Side-chain replacements in a nanobody directed at an archaeal dinitrogenase iron-molybdenum cofactor biosynthesis domain

The site poses a problem of fitting a largely nonpolar surface that also carries polar and charged groups. Its helices present proline, leucine, methionine and glycine among serines, a tyrosine and a lysine, while an adjoining loop carries leucine, glutamate, tyrosine and glycine. A binder has to cover the hydrocarbon without leaving buried polar groups unpaired. The target is a dinitrogenase iron-molybdenum cofactor biosynthesis domain-containing protein from Archaea, and the binder is a nanobody (VHH).

Target sequence: MRVKIAIPVKDNEGLESVISDVFSRAKYFFIGELEKERLVESSIIENEYTSLEYGAGPLVIKMLKDKGVKVVATREIGMGASSLLKSYGIKRIQASEGTTVKELIKLIQREL

Starting nanobody sequence: EVQLVESGGGLVQAGGSLRLSCVASGIILDNYDLAWYRQPPGNERDWVATIVYGYTFYADSVKGRFTVSRDNAKNTLYLQMNSLEPEDTATYYCWDDNRNIWGQGTLVTVSS

All structures and effects on binding are computed rather than measured, resting on a prediction model's assessment of the interface. Numbering is sequential along each chain and follows no antibody scheme. Each candidate is made from the parent sequence, meaning the best design so far, and all replacements are in the binder.

1. With p.Val52Leu and p.Ala59Gly, both in CDR2, predicted affinity decreases sharply. In the parent sequence, Val52 rests against target Gly55 and Pro58, while Ala59 only grazes target Ser87. The candidate cannot be placed reliably on the target. Leucine may fit poorly where valine sat, or glycine may loosen the loop, and neither is kept.

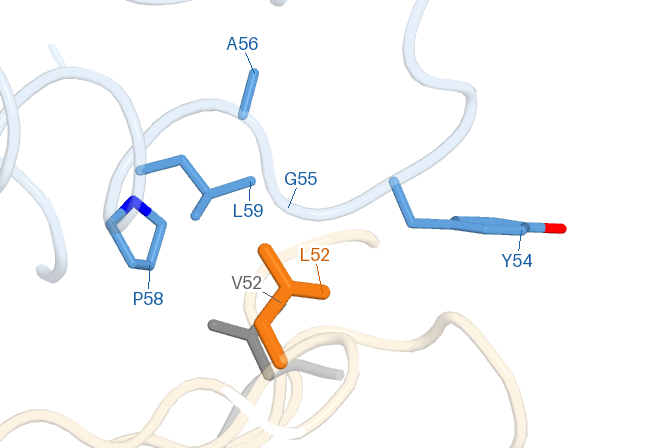
The p.Val52Leu replacement, with the old side chain in gray, the new one in orange and target residues, including Gly55 and Pro58, in blue. These views use one predicted model apiece and draw its polar contacts as dashes; some don't hold up in repeat predictions, and the text doesn't count them.

2. The pair p.Asn31Glu and p.Tyr53Asn is disfavored by the calculation and is dropped. Asn31 in CDR1 brushes target Tyr54. Tyr53 in CDR2 contacts target Leu52, Tyr54 and Leu59 and hydrogen-bonds to the Tyr54 backbone. No dependable complex emerges for the candidate, so the new contacts are unknown.

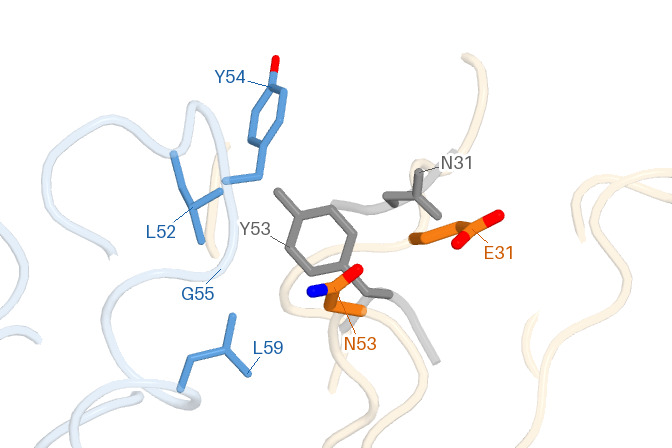
The p.Tyr53Asn and p.Asn31Glu replacements with target Leu52, Tyr54 and Leu59.

3. Combining p.Asp33Glu in CDR1 with p.Arg99Glu in CDR3 increases predicted affinity. Glu33 covers target Gly55 and Pro58, as aspartate did, and binder Val52 gains contact with target Tyr54. Arg99 skimmed that tyrosine, whereas Glu99 has no consistent partner. The extra methylene at position 33 may improve the fit, though this candidate cannot apportion credit. Both replacements enter the parent sequence.

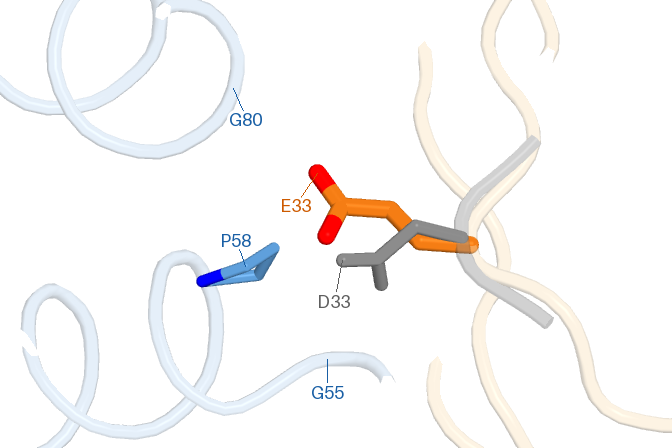
The p.Asp33Glu replacement beside target Gly55, Pro58 and Gly80.

4. After p.Phe57Tyr, predicted binding is much weaker, and the parent sequence stands. Phe57 in CDR2 lies against target Pro58, Lys62 and Leu84, whereas the tyrosine candidate has no trustworthy placement. Since only a hydroxyl is added, this patch probably lacks room or a partner for a polar group.

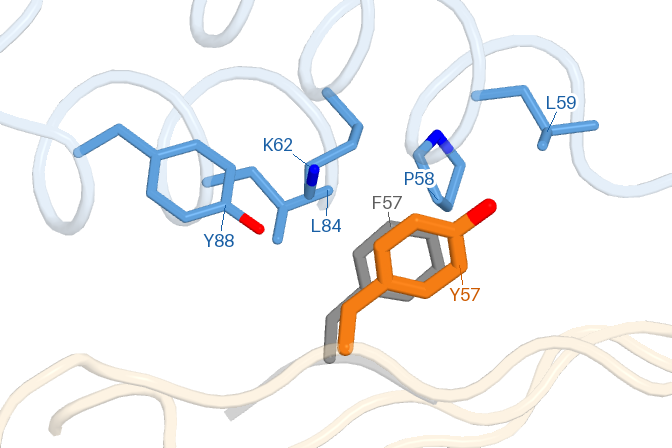
The p.Phe57Tyr replacement among target Pro58, Lys62, Leu84 and Tyr88.

5. With p.Asn31Ile and p.Tyr53Asp, the modelled interface deteriorates greatly. Binder Asn31 contacts target Tyr54 in the parent sequence, and binder Tyr53 meets target Leu52 and Tyr54 and makes its backbone hydrogen bond. Neither new residue holds a lasting contact. Binder Glu33 also loses target Gly55, and Val52 loses target Tyr54, suggesting a wider loosening from the target loop. Both are discarded.

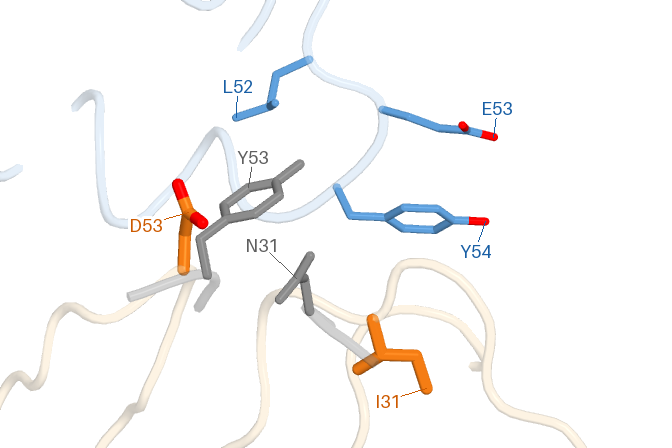
The p.Tyr53Asp and p.Asn31Ile replacements near target Leu52, Glu53 and Tyr54.

6. The candidate carrying p.Phe57Asn and p.Asn98Thr is far less likely to bind, by the model, and is set aside. It alters both the ring lying on target Pro58, Lys62 and Leu84 and a CDR3 contact with target Tyr54, and its binding geometry is uncertain. A need for nonpolar surface at binder position 57 would fit this result and candidate 4, although Thr98 may contribute.

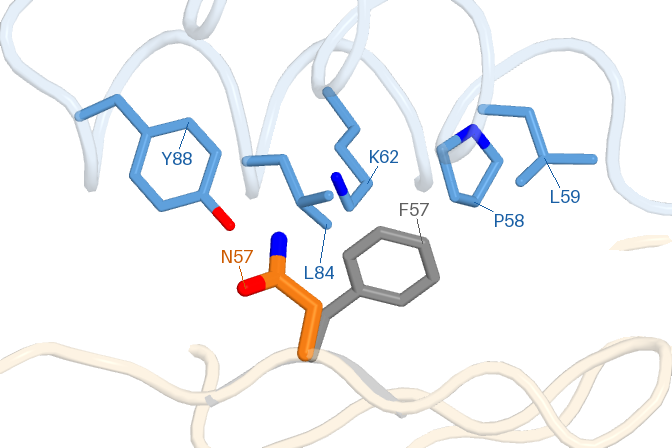
The p.Phe57Asn variant laid onto the earlier design's pose, with target Pro58, Lys62 and Leu84.

7. Together, p.Tyr32Arg in CDR1 and p.Tyr55Glu in CDR2 are favored by the calculation, and both join the parent sequence. Arg32 contacts target Tyr54 and Glu55 contacts target Leu59, just as the tyrosines did, so the partners alone do not explain the gain. Arginine can form a cation–π interaction with an aromatic ring, which is one possible contribution.

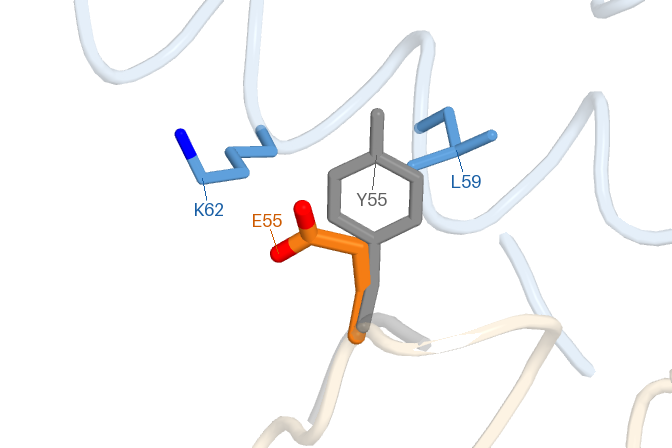
The p.Tyr55Glu replacement with target Leu59 and Lys62.

8. Introducing p.Tyr53Arg and p.Asn100Lys decreases predicted affinity. Binder Arg53 reaches target Leu52 but gives up the tyrosine's packing and backbone hydrogen bond with target Tyr54. In CDR3, Lys100 loses the asparagine's marginal contact with target Met79, and Trp95 leaves target Gly80. Binder Val52 gains target Pro58, apparently too little to compensate. Neither replacement is retained.

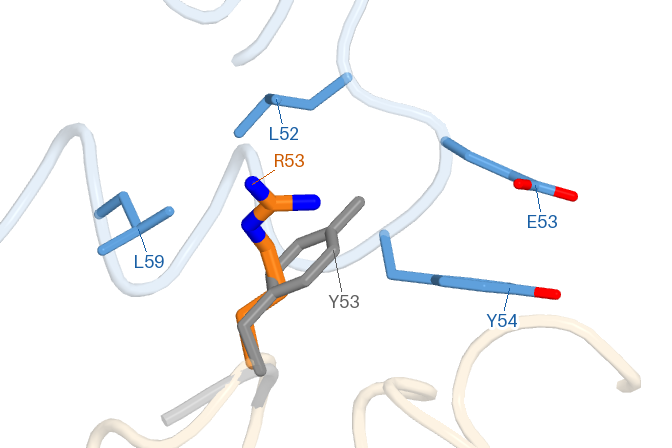
The p.Tyr53Arg replacement near target Leu52, Glu53, Tyr54 and Leu59.

9. For p.Asp30Gly with p.Val52Pro, predicted binding is far weaker, and the pair is rejected. Asp30 in CDR1 lies at the fringe of target Tyr54, while binder Val52 sits against target Tyr54 and Gly55. The model finds no convincing arrangement for the candidate. Proline may distort CDR2, and glycine may make CDR1 more mobile.

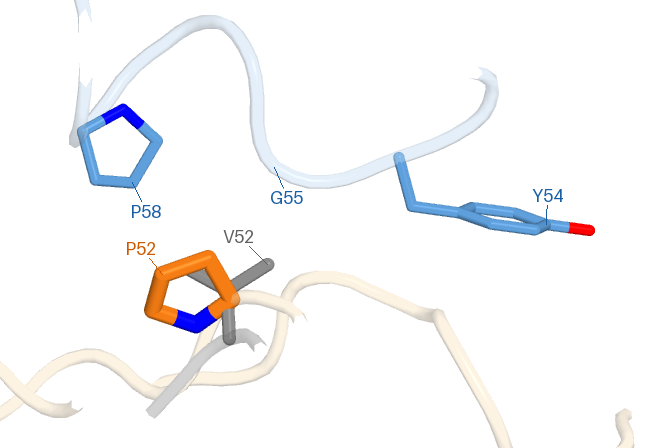
The p.Val52Pro replacement beside target Tyr54, Gly55 and Pro58.

10. The reversion p.Glu33Asp is disfavored by the calculation, so glutamate stays. Either acid contacts target Gly55 and Pro58, and with aspartate binder Val52 even gains target Pro58. This candidate isolates one replacement from candidate 3 and shows that Glu33 has a predicted benefit of its own. Because charge is unchanged, its longer reach is the likely reason.

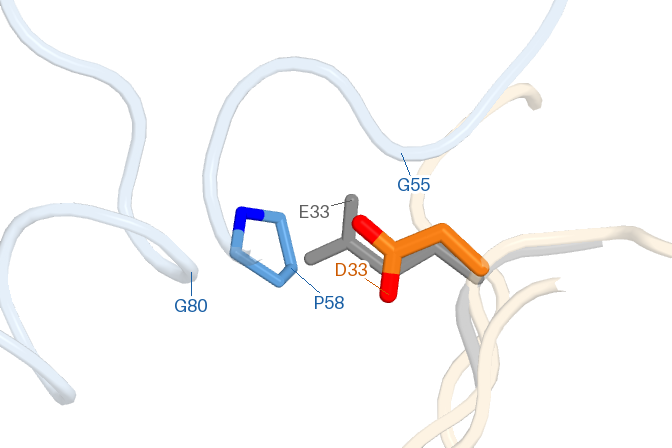
The p.Glu33Asp replacement with target Gly55, Pro58 and Gly80.

11. On its own, p.Val52Glu decreases predicted affinity steeply and is not adopted. Valine fits against target Tyr54 and Gly55, but glutamate yields no reliable complex. As glycine has no side chain, the binder approaches the target backbone closely here, and a longer, charged group is probably hard to accommodate.

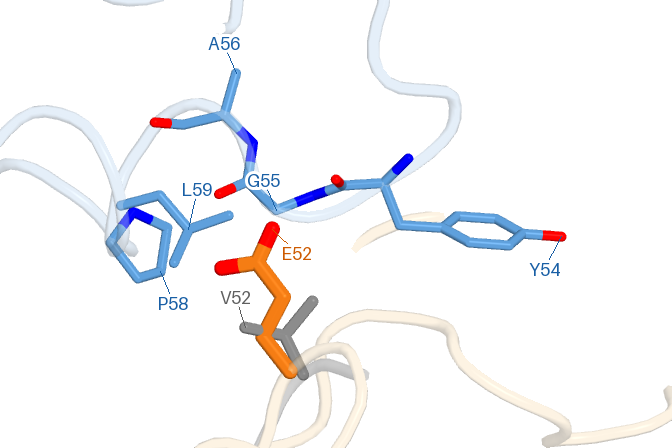
The p.Val52Glu variant laid onto the earlier design's pose, with target Tyr54, Gly55 and Pro58.

12. Under p.Asn31Ser and p.Arg32Tyr, the modelled interface deteriorates markedly, and the parent sequence is unchanged. Ser31 grazes target Tyr54 as asparagine did, and Tyr32 contacts it as arginine did. Binder Val52 shifts from target Tyr54 to Pro58, and binder Tyr53 gains target Leu59. These modest changes hardly explain the loss, which is consistent with a preference for Arg32 but does not isolate it.

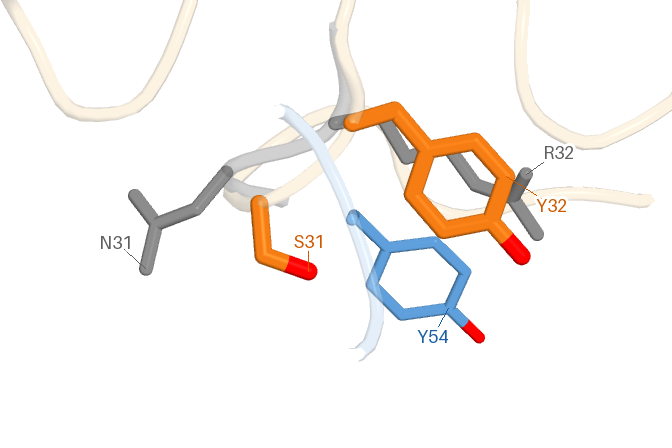
The p.Arg32Tyr and p.Asn31Ser replacements around target Tyr54.

13. With p.Glu55Val, predicted affinity is essentially unchanged, and Glu55 remains in the parent sequence. Both side chains lean on target Leu59. The negative charge therefore seems dispensable, and the hydrocarbon portion of either residue may suffice for this contact.

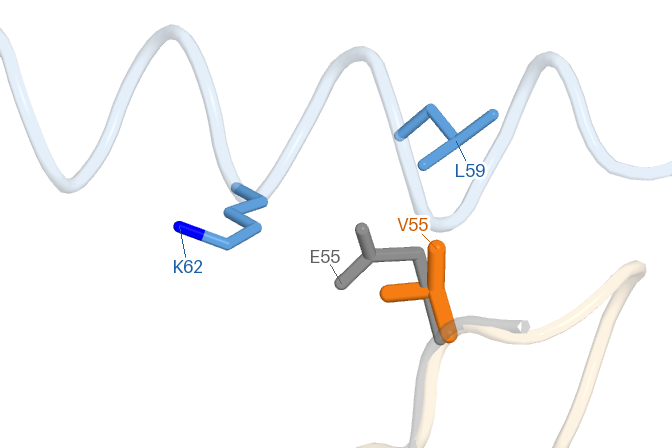
The p.Glu55Val replacement near target Leu59 and Lys62.

14. The combination of p.Arg32Tyr and p.Val52Ala is strongly disfavored by the calculation and is dropped. Tyr32 still meets target Tyr54, but Ala52 touches target Pro58 in place of Tyr54 and Gly55. Binder Glu33 loses target Gly55, while binder Tyr53 picks up Gly55 and Leu59. Alanine may underfill the space left by valine, although losing Arg32 could also account for the result.

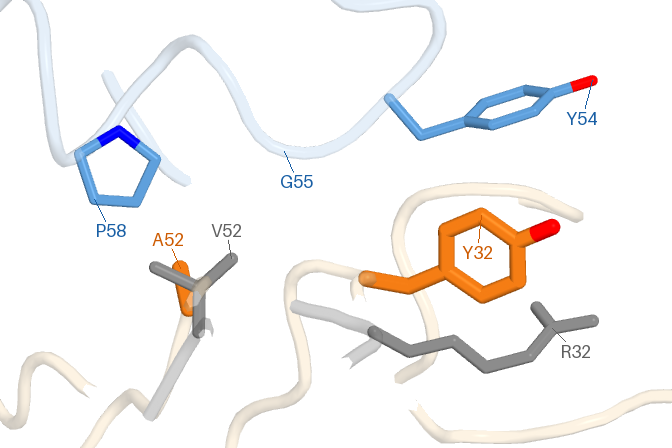
The p.Val52Ala and p.Arg32Tyr replacements with target Tyr54, Gly55 and Pro58.

15. Pairing p.Arg32Tyr with p.Trp95Asp makes the nanobody much less likely to bind, by the model. In the parent sequence, Arg32 contacts target Tyr54, and Trp95 in CDR3 covers target Met79 and Gly80. The candidate's position on the target is unresolved. A small acid is plausibly a poor substitute for a broad indole, but the two effects cannot be separated, and neither replacement is kept.

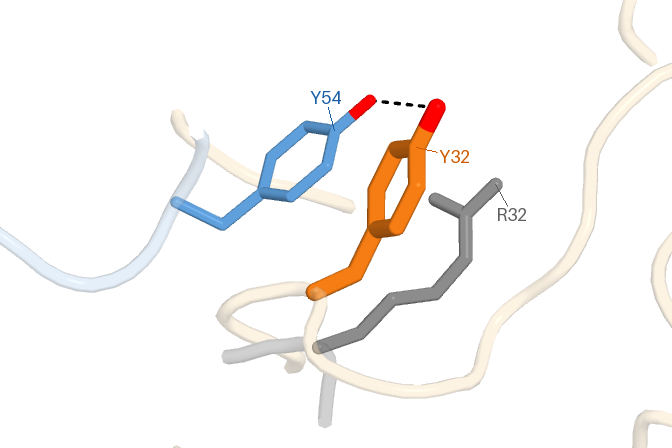
The p.Arg32Tyr replacement beside target Tyr54.

16. With p.Asp30Lys, predicted binding is stronger, and lysine enters the parent sequence. Old and new side chains alike only brush target Tyr54, and binder Val52 loses its contact with that residue, so packing does not explain the gain. The charge reversal may improve longer-range electrostatics, perhaps with target Glu53, although no salt bridge is seen.

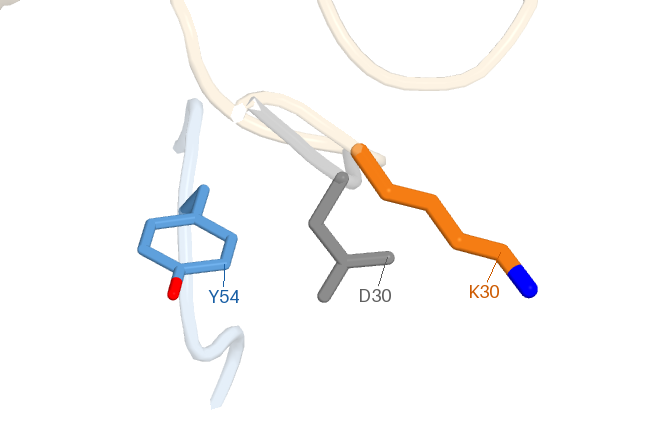
The p.Asp30Lys replacement with target Tyr54.

17. The replacements p.Asn31Asp and p.Asn98Met leave predicted binding about level and are not carried forward. Both positions contact target Tyr54 before and after. Binder Val52 regains that tyrosine, and framework Tyr37 adds packing against target Ser83, without net benefit. The two replaced positions appear to tolerate these chemistries, unless opposing effects cancel.

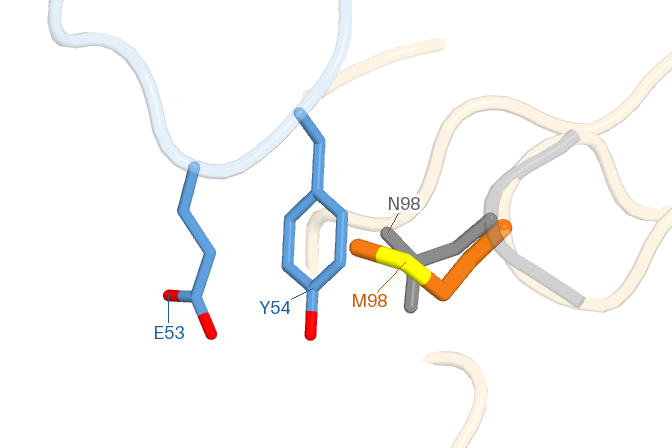
The p.Asn98Met replacement near target Glu53 and Tyr54.

18. When p.Val52Pro accompanies p.Asn98Gln, the modelled interface deteriorates severely. Pro52 contacts target Pro58 instead of Gly55, and Gln98 loses the asparagine's hold on target Tyr54. Binder Arg32, Tyr37 and Glu55 part from target Tyr54, Met79 and Leu59, respectively. Binder Tyr37 and Phe57 gain packing with target Ser83 and Leu59, and binder Glu44 forms a salt bridge with target Lys86. The pattern suggests an unprofitable shift away from the target loop, and the pair is discarded.

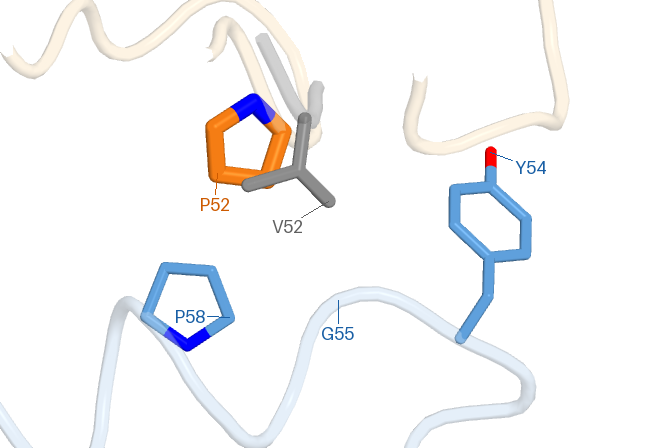
The p.Val52Pro replacement among target Tyr54, Gly55 and Pro58.

19. For p.Asn31Lys with p.Tyr53Thr, the calculation shows no clear preference, and the parent sequence stands. Lys31 maintains the contact with target Tyr54. Thr53 gives up the tyrosine's contacts with target Leu52, Tyr54 and Leu59, including the backbone hydrogen bond, while binder Glu55 gains target Lys62. That gain or the added positive charge may compensate, or the tyrosine may matter less than its contacts imply.

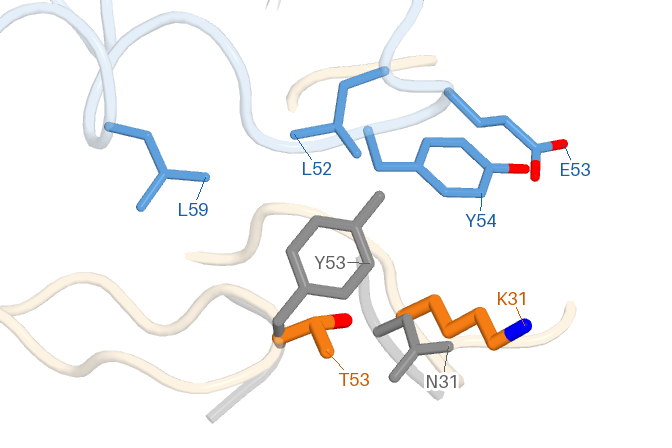
The p.Tyr53Thr and p.Asn31Lys replacements with target Leu52, Glu53, Tyr54 and Leu59.

The best design is candidate 16, which carries p.Asp30Lys, p.Tyr32Arg, p.Asp33Glu, p.Tyr55Glu and p.Arg99Glu. Its predicted binding is far stronger than that of the starting nanobody, and its interface is modelled with confidence.

Final nanobody sequence: EVQLVESGGGLVQAGGSLRLSCVASGIILKNRELAWYRQPPGNERDWVATIVYGETFYADSVKGRFTVSRDNAKNTLYLQMNSLEPEDTATYYCWDDNENIWGQGTLVTVSS

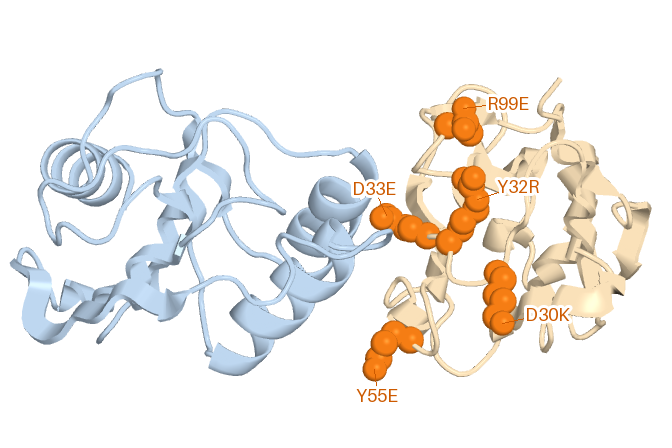
The whole final complex, with the target in pale blue, the binder in pale orange and side chains that differ from the start as orange spheres.

The predictions favor a binder that surrounds target Tyr54 and fits closely over target Gly55 and Pro58. In CDR1, single replacements support glutamate over aspartate at position 33 and lysine over aspartate at position 30. Arginine appears preferable to tyrosine at position 32, although that comparison always involves a second replacement. In CDR2, the calculation favors compact, nonpolar Val52. Candidates with leucine, proline, alanine or glutamate there all fare far worse, with only glutamate tested alone.

On the target helices, the predictions favor binder Phe57 against Pro58, Lys62 and Leu84, where even an added hydroxyl is best avoided. Binder Trp95 and framework Tyr37, Trp47 and Trp102 together spread aromatic surface over target Met79, Gly80, Ser83, Leu84 and Ser87, with Tyr37 hydrogen-bonding to Ser83. The case for keeping these rests mainly on contacts, since the framework residues are never varied and Trp95 changes only in a pair.

The model allows more latitude at binder positions 31, 55 and 98. Binder Tyr53 is a reasonable default: threonine is tolerated alongside Lys31, whereas candidates bearing asparagine, aspartate or arginine at position 53 are disfavored. Overall, the predictions favor long, charged side chains at positions 30, 32 and 33 of CDR1, with polar groups kept out of the places held by Val52 and Phe57.